Client: The target is ribosome maturation factor RimP from Spirochaetota: MNNPAVKEQVLEIVQEVARDQGYMIYEAKMLPRGPNTRIIIKLDSLKSISLSDCEAFTKEFTVRLDASGVLPNYSTEVSSPGINREVRSIDEFRRFQGSPVKAVFHEEQGAHIFFKGRIDSVEGDTIILKDEREALAVEFRAIKSAHLEF

The starting nanobody, numbered sequentially along its chain, is: QVQLQESGGGLVQAGGSLRLSCAASGRIDSNLVFGWFRQAPGKEREFVAAVIGVRNTTYYADSVKGRFTISRDNAKNTVFLQMNSLKPEDTAVYYCAGGRPPVRWSRSNYYDYWGKGTQVTVSS

Structure prediction before any mutation:
Amino acid sequence: MNNPAVKEQVLEIVQEVARDQGYMIYEAKMLPRGPNTRIIIKLDSLKSISLSDCEAFTKEFTVRLDASGVLPNYSTEVSSPGINREVRSIDEFRRFQGSPVKAVFHEEQGAHIFFKGRIDSVEGDTIILKDEREALAVEFRAIKSAHLEF
Amino acid sequence: QVQLQESGGGLVQAGGSLRLSCAASGRIDSNLVFGWFRQAPGKEREFVAAVIGVRNTTYYADSVKGRFTISRDNAKNTVFLQMNSLKPEDTAVYYCAGGRPPVRWSRSNYYDYWGKGTQVTVSS
């Protein structure tokens, strides 16, 4: 049901439609549901994404997916992330440089540290965060969670 | 596992310039944060400037912005502090420091490695 070759082809179609419509993909999943496949797509943009934007994406995506013939039975759900968008990778930290963020990370003495500020820059695997009073360098792998905060 | 040695301190007239150097040896990589701190007699050690990475991402104390420039020569593992438009209140022992993430750049207790310091004296 979730054949890796089929998943790769479906994700290619997702990326093509996203590029053509000016979006990035926050998340794309394929989940089994009985004889069907549930395709969950969350669109990403620095601007607000409306319900009609999601509907336009869905229309184009289903046209292309049906034409490809790779997945005969499916349903789709297209949405956007909430206002507290999670930052989940080094590439996302790099993309959202300048954005307000709140982050929780582990310090070596066992405490969790909370930092609220802006993403300043990324140096290799090290994230530089700043607020009005200080700068913090922290390794990505030490970050337990991070969310954009608009 | 990191040794730091400052040089370039001395006596200078107000309005003058000095360039401090910090030679680093041992296990140096791109995620080591280098900082400069200073301590005047009877005062607490205070943050001056810090730098990380190949592209020299920097951060400065408000009191030195526009006058001081920190930089790192990765090929020589040397950190510099160019101090221009010096004032008598810049008089202090200047310390080079190094810290491995996590580092709060303005907080001296987050830096693991310290040099012995170099005296800078600015006469009026």
């Amino acid at each position: 049901m979730n054949n890796p070759a089929v998943k790769e082809q479906v994700l290619e179609i997702v990326q093509e439609v996203a590029r053509d419509q000016g979006y990035m993909i926050y998340e794309a999943k394929m989940l089994p549901r009985g004889p069907n496949t549930r395709i969950i797509i969350k669109l990403d943009s620095l601007k607000s994404i409306s319900l009609s934007d999601c509907e336009a994406f869905t229309k184009e995506f289903t046209v292309r997916l049906d034409a490809s013939g790779v997945l005969p039975n499916y349903s789709t759900e297209v949405s956007s992330p909430g206002i507290n968008r999670e930052v989940r990778s080094i590439d996302e930290f790099r993309r959202f440089q300048g954005s307000p963020v709140k982050a929780v990370f582990h310090e070596e003495q066992g405490a969790h540290i909370f930092f609220k500020g802006r993403i300043d820059s990324v140096e290799g695997d090290t994230i530089i965060l700043k607020d009005e009073r200080e700068a913090l360098a922290v390794e990505f792998r030490a970050i337990k969670s991070a969310h954009l905060e608009f | 596992q990191v040794q730091l040695q400052e040089s370039g301190g001395g006596l200078v007239q107000a309005g003058g310039s000095l360039r401090l150097s910090c030679a680093a040896s041992g296990r140096i990589d791109s995620n080591l944060v280098f900082g400069w701190f200073r301590q005047a007699p009877g005062k607490e050690r205070e943050f001056v400037a810090a730098v990380i990475g190949v592209r020299n991402t920097t951060y400065y104390a408000d009191s030195v912005k526009g006058r001081f420039t920190i930089s790192r020569d990765n090929a020589k593992n040397t950190v510099f502090l160019q101090m221009n438009s010096l004032k008598p209140e810049d008089t202090a022992v200047y310390y080079c420091a190094g810290g491995r993430p996590p580092v709060r750049w303005s907080r001296s207790n987050y830096y693991d490695y310290w040099g012995k310091g170099t005296q800078v004296t600015v006469s009026s």

All structures and binding effects here are predicted by computation rather than measured.

What happens with binder mutations Thr57 to Val and Thr58 to Met, in CDR2?

Consultant: Thr57 hydrogen-bonds to target Glu123, and Thr58's backbone to target Lys130. The predicted effect is neutral. Val57 packs against Glu123 instead, as does binder Arg55, perhaps offsetting the lost bond, while Met58 keeps the backbone bond. The starting design remains the reference, the one each new design builds on and is compared with.

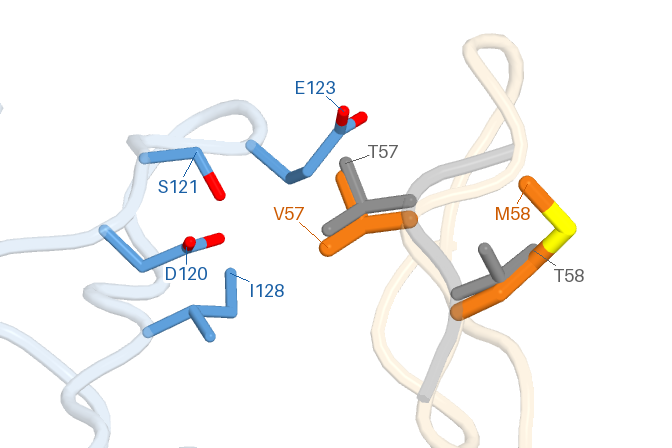
Thr57 to Val and Thr58 to Met near target Glu123 and Ile128, with old side chains gray, new ones orange and target residues blue. The close-ups each come from a single predicted structure, whose polar contacts are dashed; the description keeps to bonds found in a majority of the models.

Client: And Asn31 to Glu in CDR1, with Tyr110 to Phe in CDR3?

Consultant: Asn31 hydrogen-bonds to target Glu139, and Tyr110 to target Glu107. This pair is expected to reduce affinity sharply, and no reliable binding pose emerges. Glu31 may repel Glu139, and Phe110 lacks the bonding hydroxyl; either could be responsible.

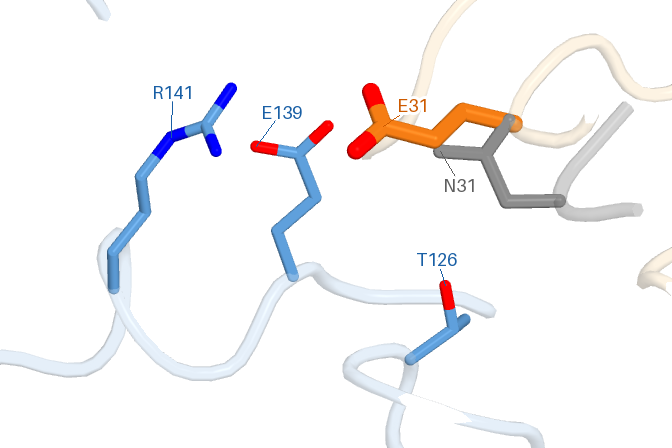
Asn31 to Glu near target Thr126, Glu139 and Arg141.

Client: What about Arg104 to Leu, in CDR3?

Consultant: Arg104 packs against target Glu134 and forms a salt bridge with it. The predicted effect is positive, making this the reference. Leu104 contacts target Phe115, Glu134 and Leu136, and the backbones of binder Trp105 and Ser106 gain hydrogen bonds to Glu134. Covering that hydrophobic patch is probably worth more than the salt bridge.

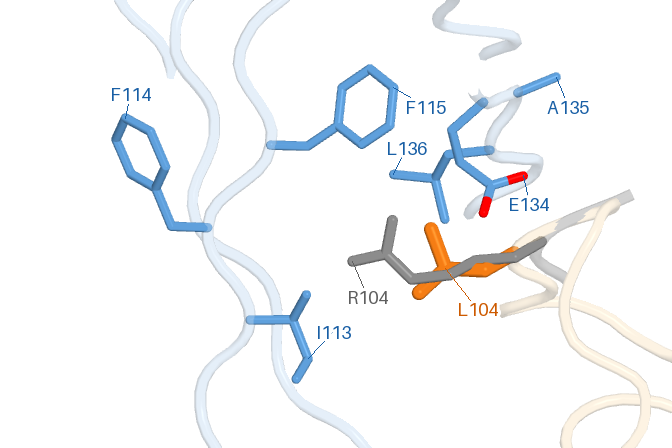
Arg104 to Leu beside target Phe115, Glu134 and Leu136.

Client: How do Pro101 to Arg and Leu104 to His fare?

Consultant: Pro101, also in CDR3, rests on target Ala137 and Val138, while Leu104 covers the hydrophobic patch. The predicted effect is strongly negative, with no dependable pose. Losing proline's rigidity or putting a polar ring on the patch might explain it.

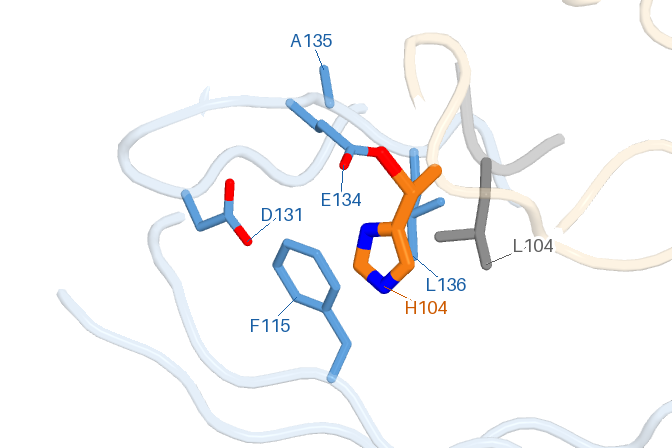
Leu104 to His near target Phe115, Glu134 and Leu136.

Client: Leu104 to Met with Arg107 to Pro?

Consultant: Leu104 contacts target Phe115, Glu134 and Leu136; Arg107 only grazes Glu134. These mutations are expected to reduce affinity greatly. The binder cannot be placed confidently. Methionine remains hydrophobic, so proline distorting CDR3 is plausible, though its effect is not isolated.

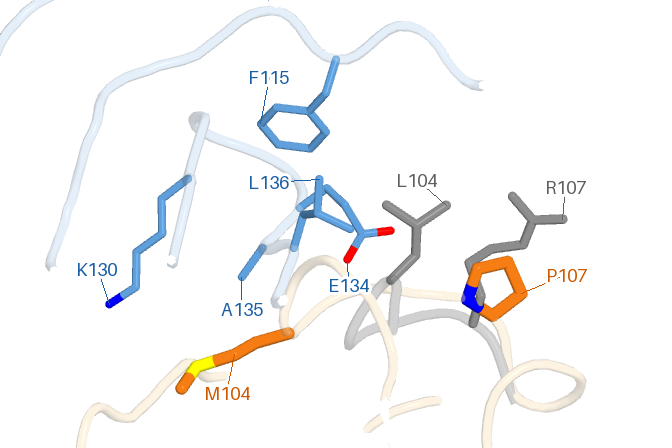
Leu104 to Met and Arg107 to Pro, overlaid on the reference pose near target Phe115 and Glu134.

Client: What about Trp105 to Phe and Ser106 to Phe?

Consultant: Trp105 lies on target Ile128 and Ala135 through Ala137, pairing backbones with Ala135. Ser106 hydrogen-bonds to target Glu134. The pair is expected to enhance affinity and is carried forward. Binder Phe105 keeps the backbone pairing and most of the packing, while Phe106 spreads over target Arg133, Glu134 and Ala135. That added surface may outweigh the hydrogen bonds lost here and in CDR2.

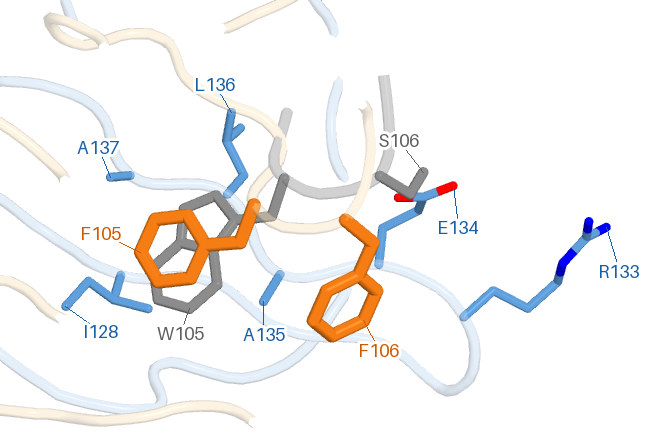
Trp105 to Phe and Ser106 to Phe against target Ile128 and Arg133 through Ala137.

Client: Val54 to Ile, Tyr59 to Arg and Pro102 to Tyr?

Consultant: In CDR2, Val54 brushes target Glu123, and Tyr59 hydrogen-bonds to target Asp120 while packing against it, Ile128 and Ala135. Pro102 meets target Glu107 and Ile113. The predicted effect is strongly negative. Without a trustworthy pose, contacts cannot explain it, though losing Tyr59's ring is a candidate.

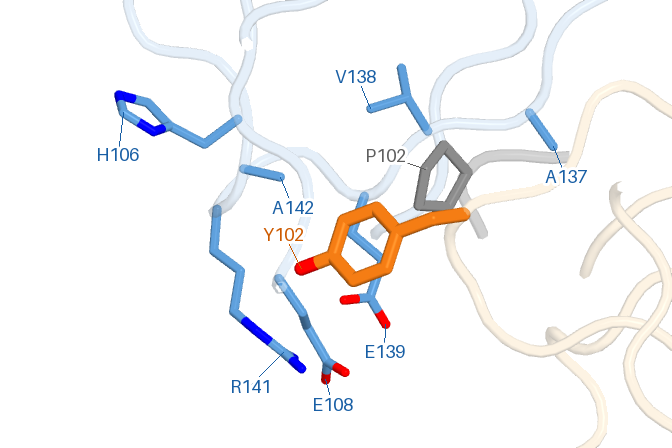
Pro102 to Tyr, overlaid on the reference pose near target His106, Glu108 and Val138.

Client: And Ile52 to Ala with Pro101 to Thr?

Consultant: Ile52, in CDR2, sits against target Thr126 and Ile128, and Pro101 against target Ala137 through Glu139. This is expected to reduce affinity severely, and the pose becomes uncertain. Alanine may leave a gap, while threonine may loosen CDR3.

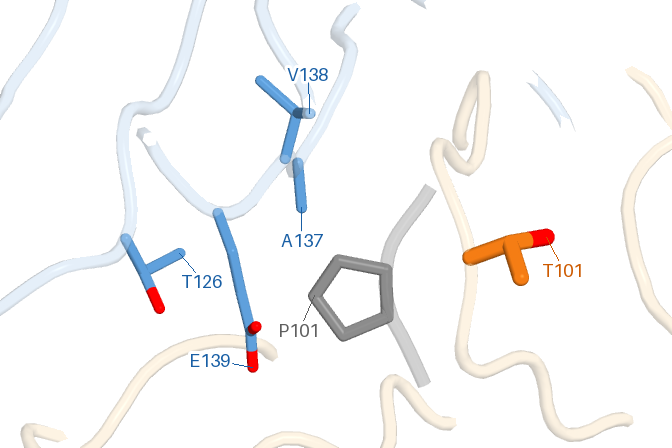
Pro101 to Thr beside target Ala137, Val138 and Glu139.

Client: What does Asn56 to His do?

Consultant: Asn56, in CDR2, makes only glancing contact with target Glu123. Predicted affinity is essentially unchanged, so the reference stays. His56 is equally peripheral, suggesting this side chain contributes little.

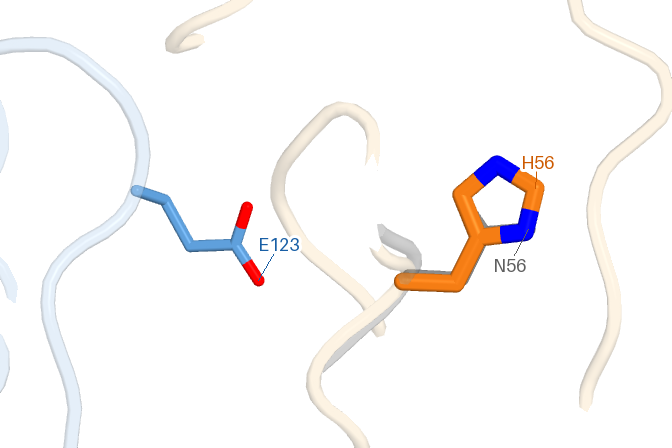
Asn56 to His near target Glu123.

Client: How about Val54 to Pro, Arg55 to Lys and Phe105 to Leu?

Consultant: Val54 grazes target Glu123, which Arg55 bonds through its backbone. Binder Phe105 covers target Ile128, Ala135 and Ala137. The predicted effect is positive, and all three enter the reference. Pro54 and Lys55 pack against Glu123, and Lys55 hydrogen-bonds to target Val122's backbone, despite approaching the like charge of target Arg94. Leu105 packs less widely but retains the backbone pairing with Ala135. A better-seated CDR2 may be the reason, although no single mutation can be credited.

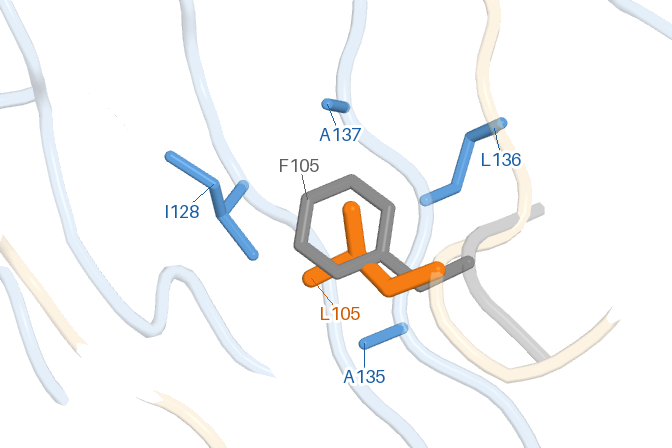
Phe105 to Leu near target Ile128, Ala135 and Ala137.

Client: And Tyr59 to Gly?

Consultant: Tyr59 now hydrogen-bonds to target Asp120 and Ser121, and packs against Asp120 and Ile128. Removing it is expected to reduce affinity greatly. Gly59 makes no lasting contact, and CDR3 loses some packing too. Tyrosine's ring and hydroxyl probably act as an anchor, and glycine may also slacken the backbone.

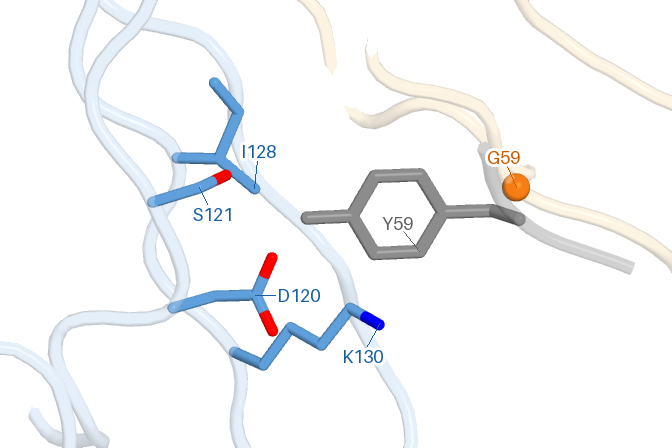
Tyr59 to Gly near target Asp120, Ser121 and Ile128.

Client: What about Thr57 to Pro?

Consultant: Thr57 packs against target Glu123 and bonds to it through side chain and backbone. The predicted effect is neutral, leaving the reference unchanged. Pro57 rests on target Ser121 and Glu123; as with valine, packing seems able to replace hydrogen bonding here.

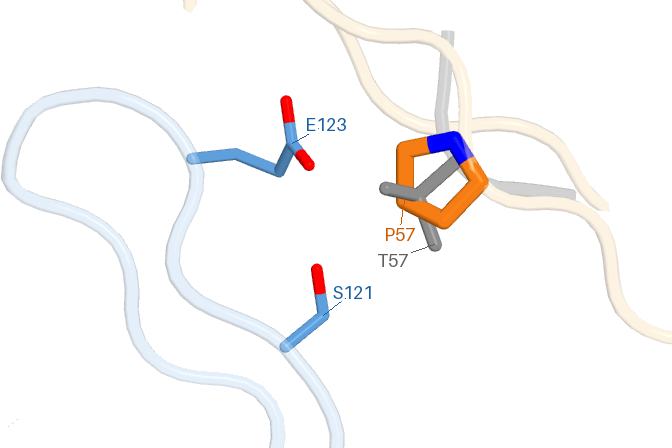
Thr57 to Pro beside target Ser121 and Glu123.

Client: Ile52 to Thr with Leu104 to Arg?

Consultant: Ile52 contacts target Glu123 and Ile128, and Leu104 now meets target His112, Glu134 and Leu136. The predicted effect is strongly negative. Thr52 keeps the Ile128 contact and hydrogen-bonds to Glu123, but binder Lys55 and Thr57 lose their backbone bonds to that glutamate. Arg104 regains its salt bridge while leaving His112 and Leu136. Both loops probably fit less well.

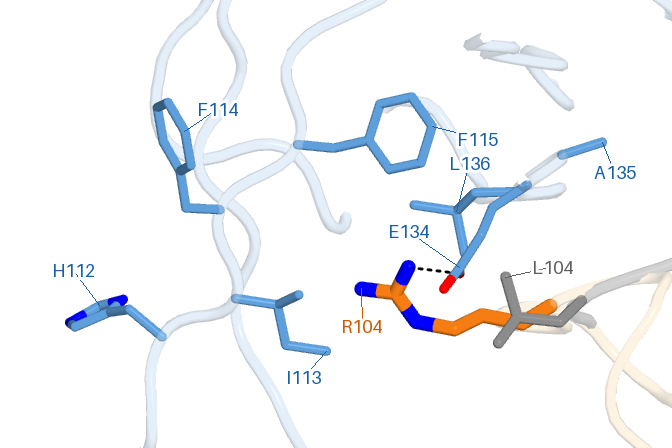
Leu104 to Arg near target His112, Glu134 and Leu136.

Client: What of Gly53 to Asp, Asn56 to His and Tyr110 to Gly?

Consultant: Gly53 and Asn56 skim target Glu123, and Tyr110 leans on target Gly110. The combination is expected to reduce affinity. Asp53 and His56 remain marginal, and binder position 110 loses its contact. Since His56 alone is neutral, the likelier causes are the missing ring or an acid near Glu123.

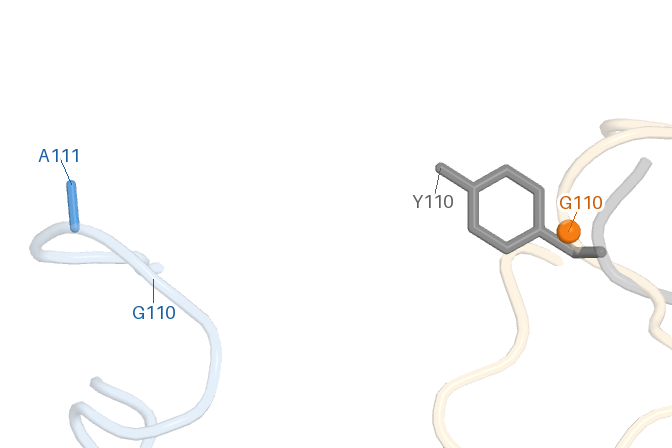
Tyr110 to Gly opposite target Gly110 and Ala111.

Client: And Val33 to Tyr, in CDR1?

Consultant: Val33 only just reaches target Ala137. The predicted effect is negative, and large. Tyr33 hydrogen-bonds to target Thr126 and packs against it and Ala137, but CDR3 loses contacts with target Gln109, Gly110 and His112. The bulky ring may lever the binder away from that loop.

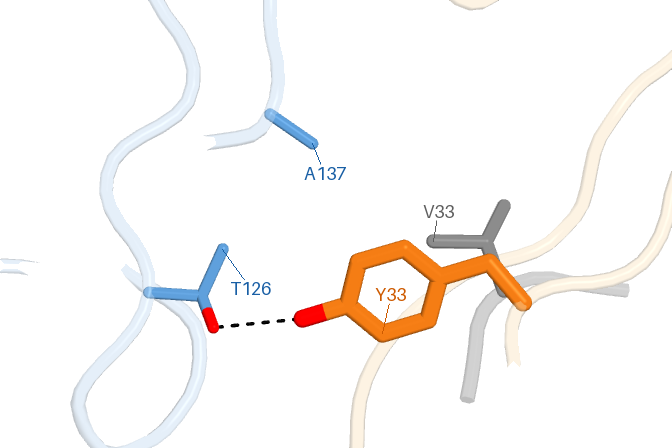
Val33 to Tyr beside target Thr126 and Ala137.

Client: How do Pro54 to Val, Leu104 to Arg and Leu105 to Phe fare?

Consultant: Pro54 touches target Glu123, Leu104 target His112, Glu134 and Leu136, and Leu105 target Ala135. Together the mutations are expected to reduce affinity. Val54 bonds to Glu123 through its backbone, and binder Phe105 recovers target Ile128 and Ala137, but Arg104 engages only Glu134. Losing Leu104 is the likeliest cause, given its earlier effect alone.

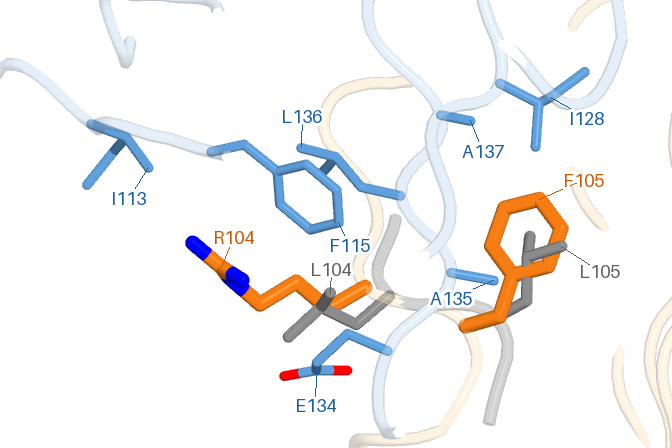
Leu104 to Arg and Leu105 to Phe near target Ile128, Glu134 and Leu136.

Client: Pro101 to Ala, Pro102 to Leu and Phe106 to Met?

Consultant: Pro101 rests on target Val138 and Glu139, Pro102 on target Gln109, and Phe106 on target Arg133 through Ala135. The predicted effect is negative. Ala101 pairs backbones with Glu139, and Leu102 reaches target Phe105, Leu136 and Val138, yet Met106 makes little contact and binder Asn31 loses its bond to Glu139. Lost aromatic packing and loop rigidity may outweigh the gains.

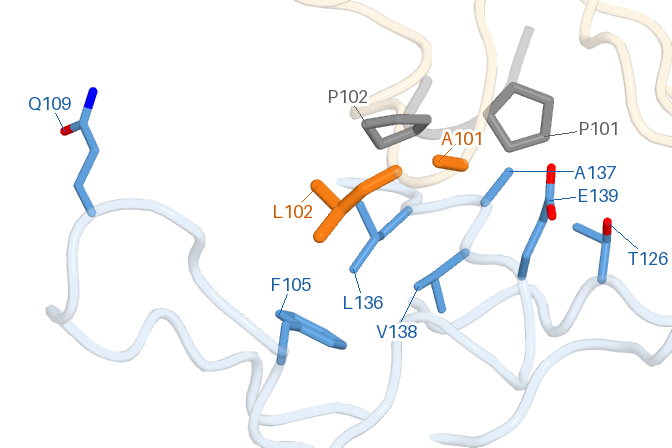
Pro101 to Ala and Pro102 to Leu near target Phe105, Val138 and Glu139.

Client: What about Pro54 to Val, Lys55 to Gly and Leu104 to Arg?

Consultant: Pro54 and Lys55 press against target Glu123, Lys55 bonds to target Val122, and Leu104 covers target His112, Glu134 and Leu136. This set is expected to reduce affinity. Val54 and Gly55 make only backbone bonds to Glu123, and Arg104 again pairs with Glu134 alone. Thinner packing in both loops is a plausible reason.

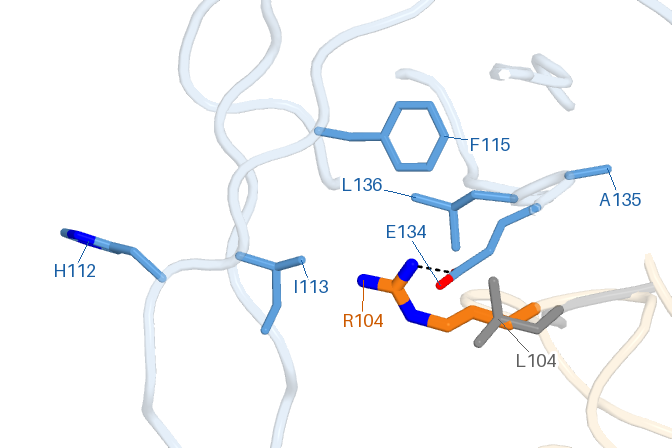
Leu104 to Arg beside target His112, Phe115, Glu134 and Leu136.

Client: Which design comes out best overall?

Consultant: The current reference, whose mutations together are expected to enhance affinity greatly over the start. It carries Val54 to Pro, Arg55 to Lys, Arg104 to Leu, Trp105 to Leu and Ser106 to Phe, and its modelled interface is confident.

Its sequence is: QVQLQESGGGLVQAGGSLRLSCAASGRIDSNLVFGWFRQAPGKEREFVAAVIGPKNTTYYADSVKGRFTISRDNAKNTVFLQMNSLKPEDTAVYYCAGGRPPVLLFRSNYYDYWGKGTQVTVSS

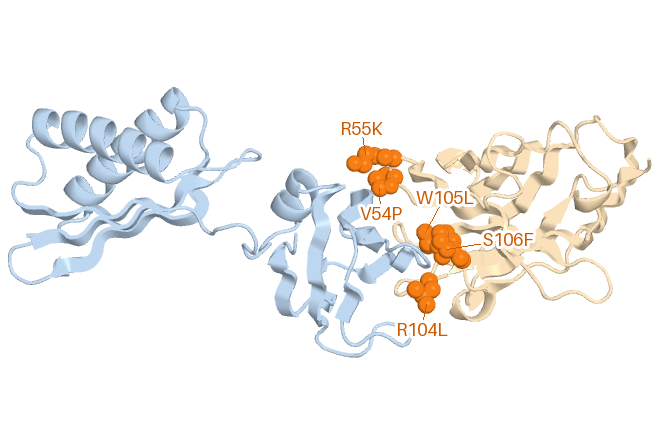
The whole complex, with the target pale blue, the binder pale orange and side chains that differ from the start as orange spheres.

Client: So what does this target want from a binder?

Consultant: The predictions favor a CDR3 running along the target's strand, with binder Val103 and Leu105 pairing backbones with target Ala137 and Ala135. Leucine at binder position 104, against target Leu136, is the best-isolated gain. Position 105 accepts hydrophobic side chains of several sizes. Phenylalanine at 106 and prolines at 101 and 102 also look favorable, though that evidence comes from combined mutations.

In CDR2, they favor Tyr59 bridging target Asp120, Ser121 and Ile128, a hydrophobic Ile52, and close packing around target Glu123, as Pro54 and Lys55 provide. Binder positions 56 and 57 appear tolerant.

They argue against stripping Tyr59, placing a bulky ring at binder position 33, or trading Leu104's packing for a salt bridge. More tentatively, they disfavor proline at binder position 107 and acidic side chains facing target Glu123 or Glu139.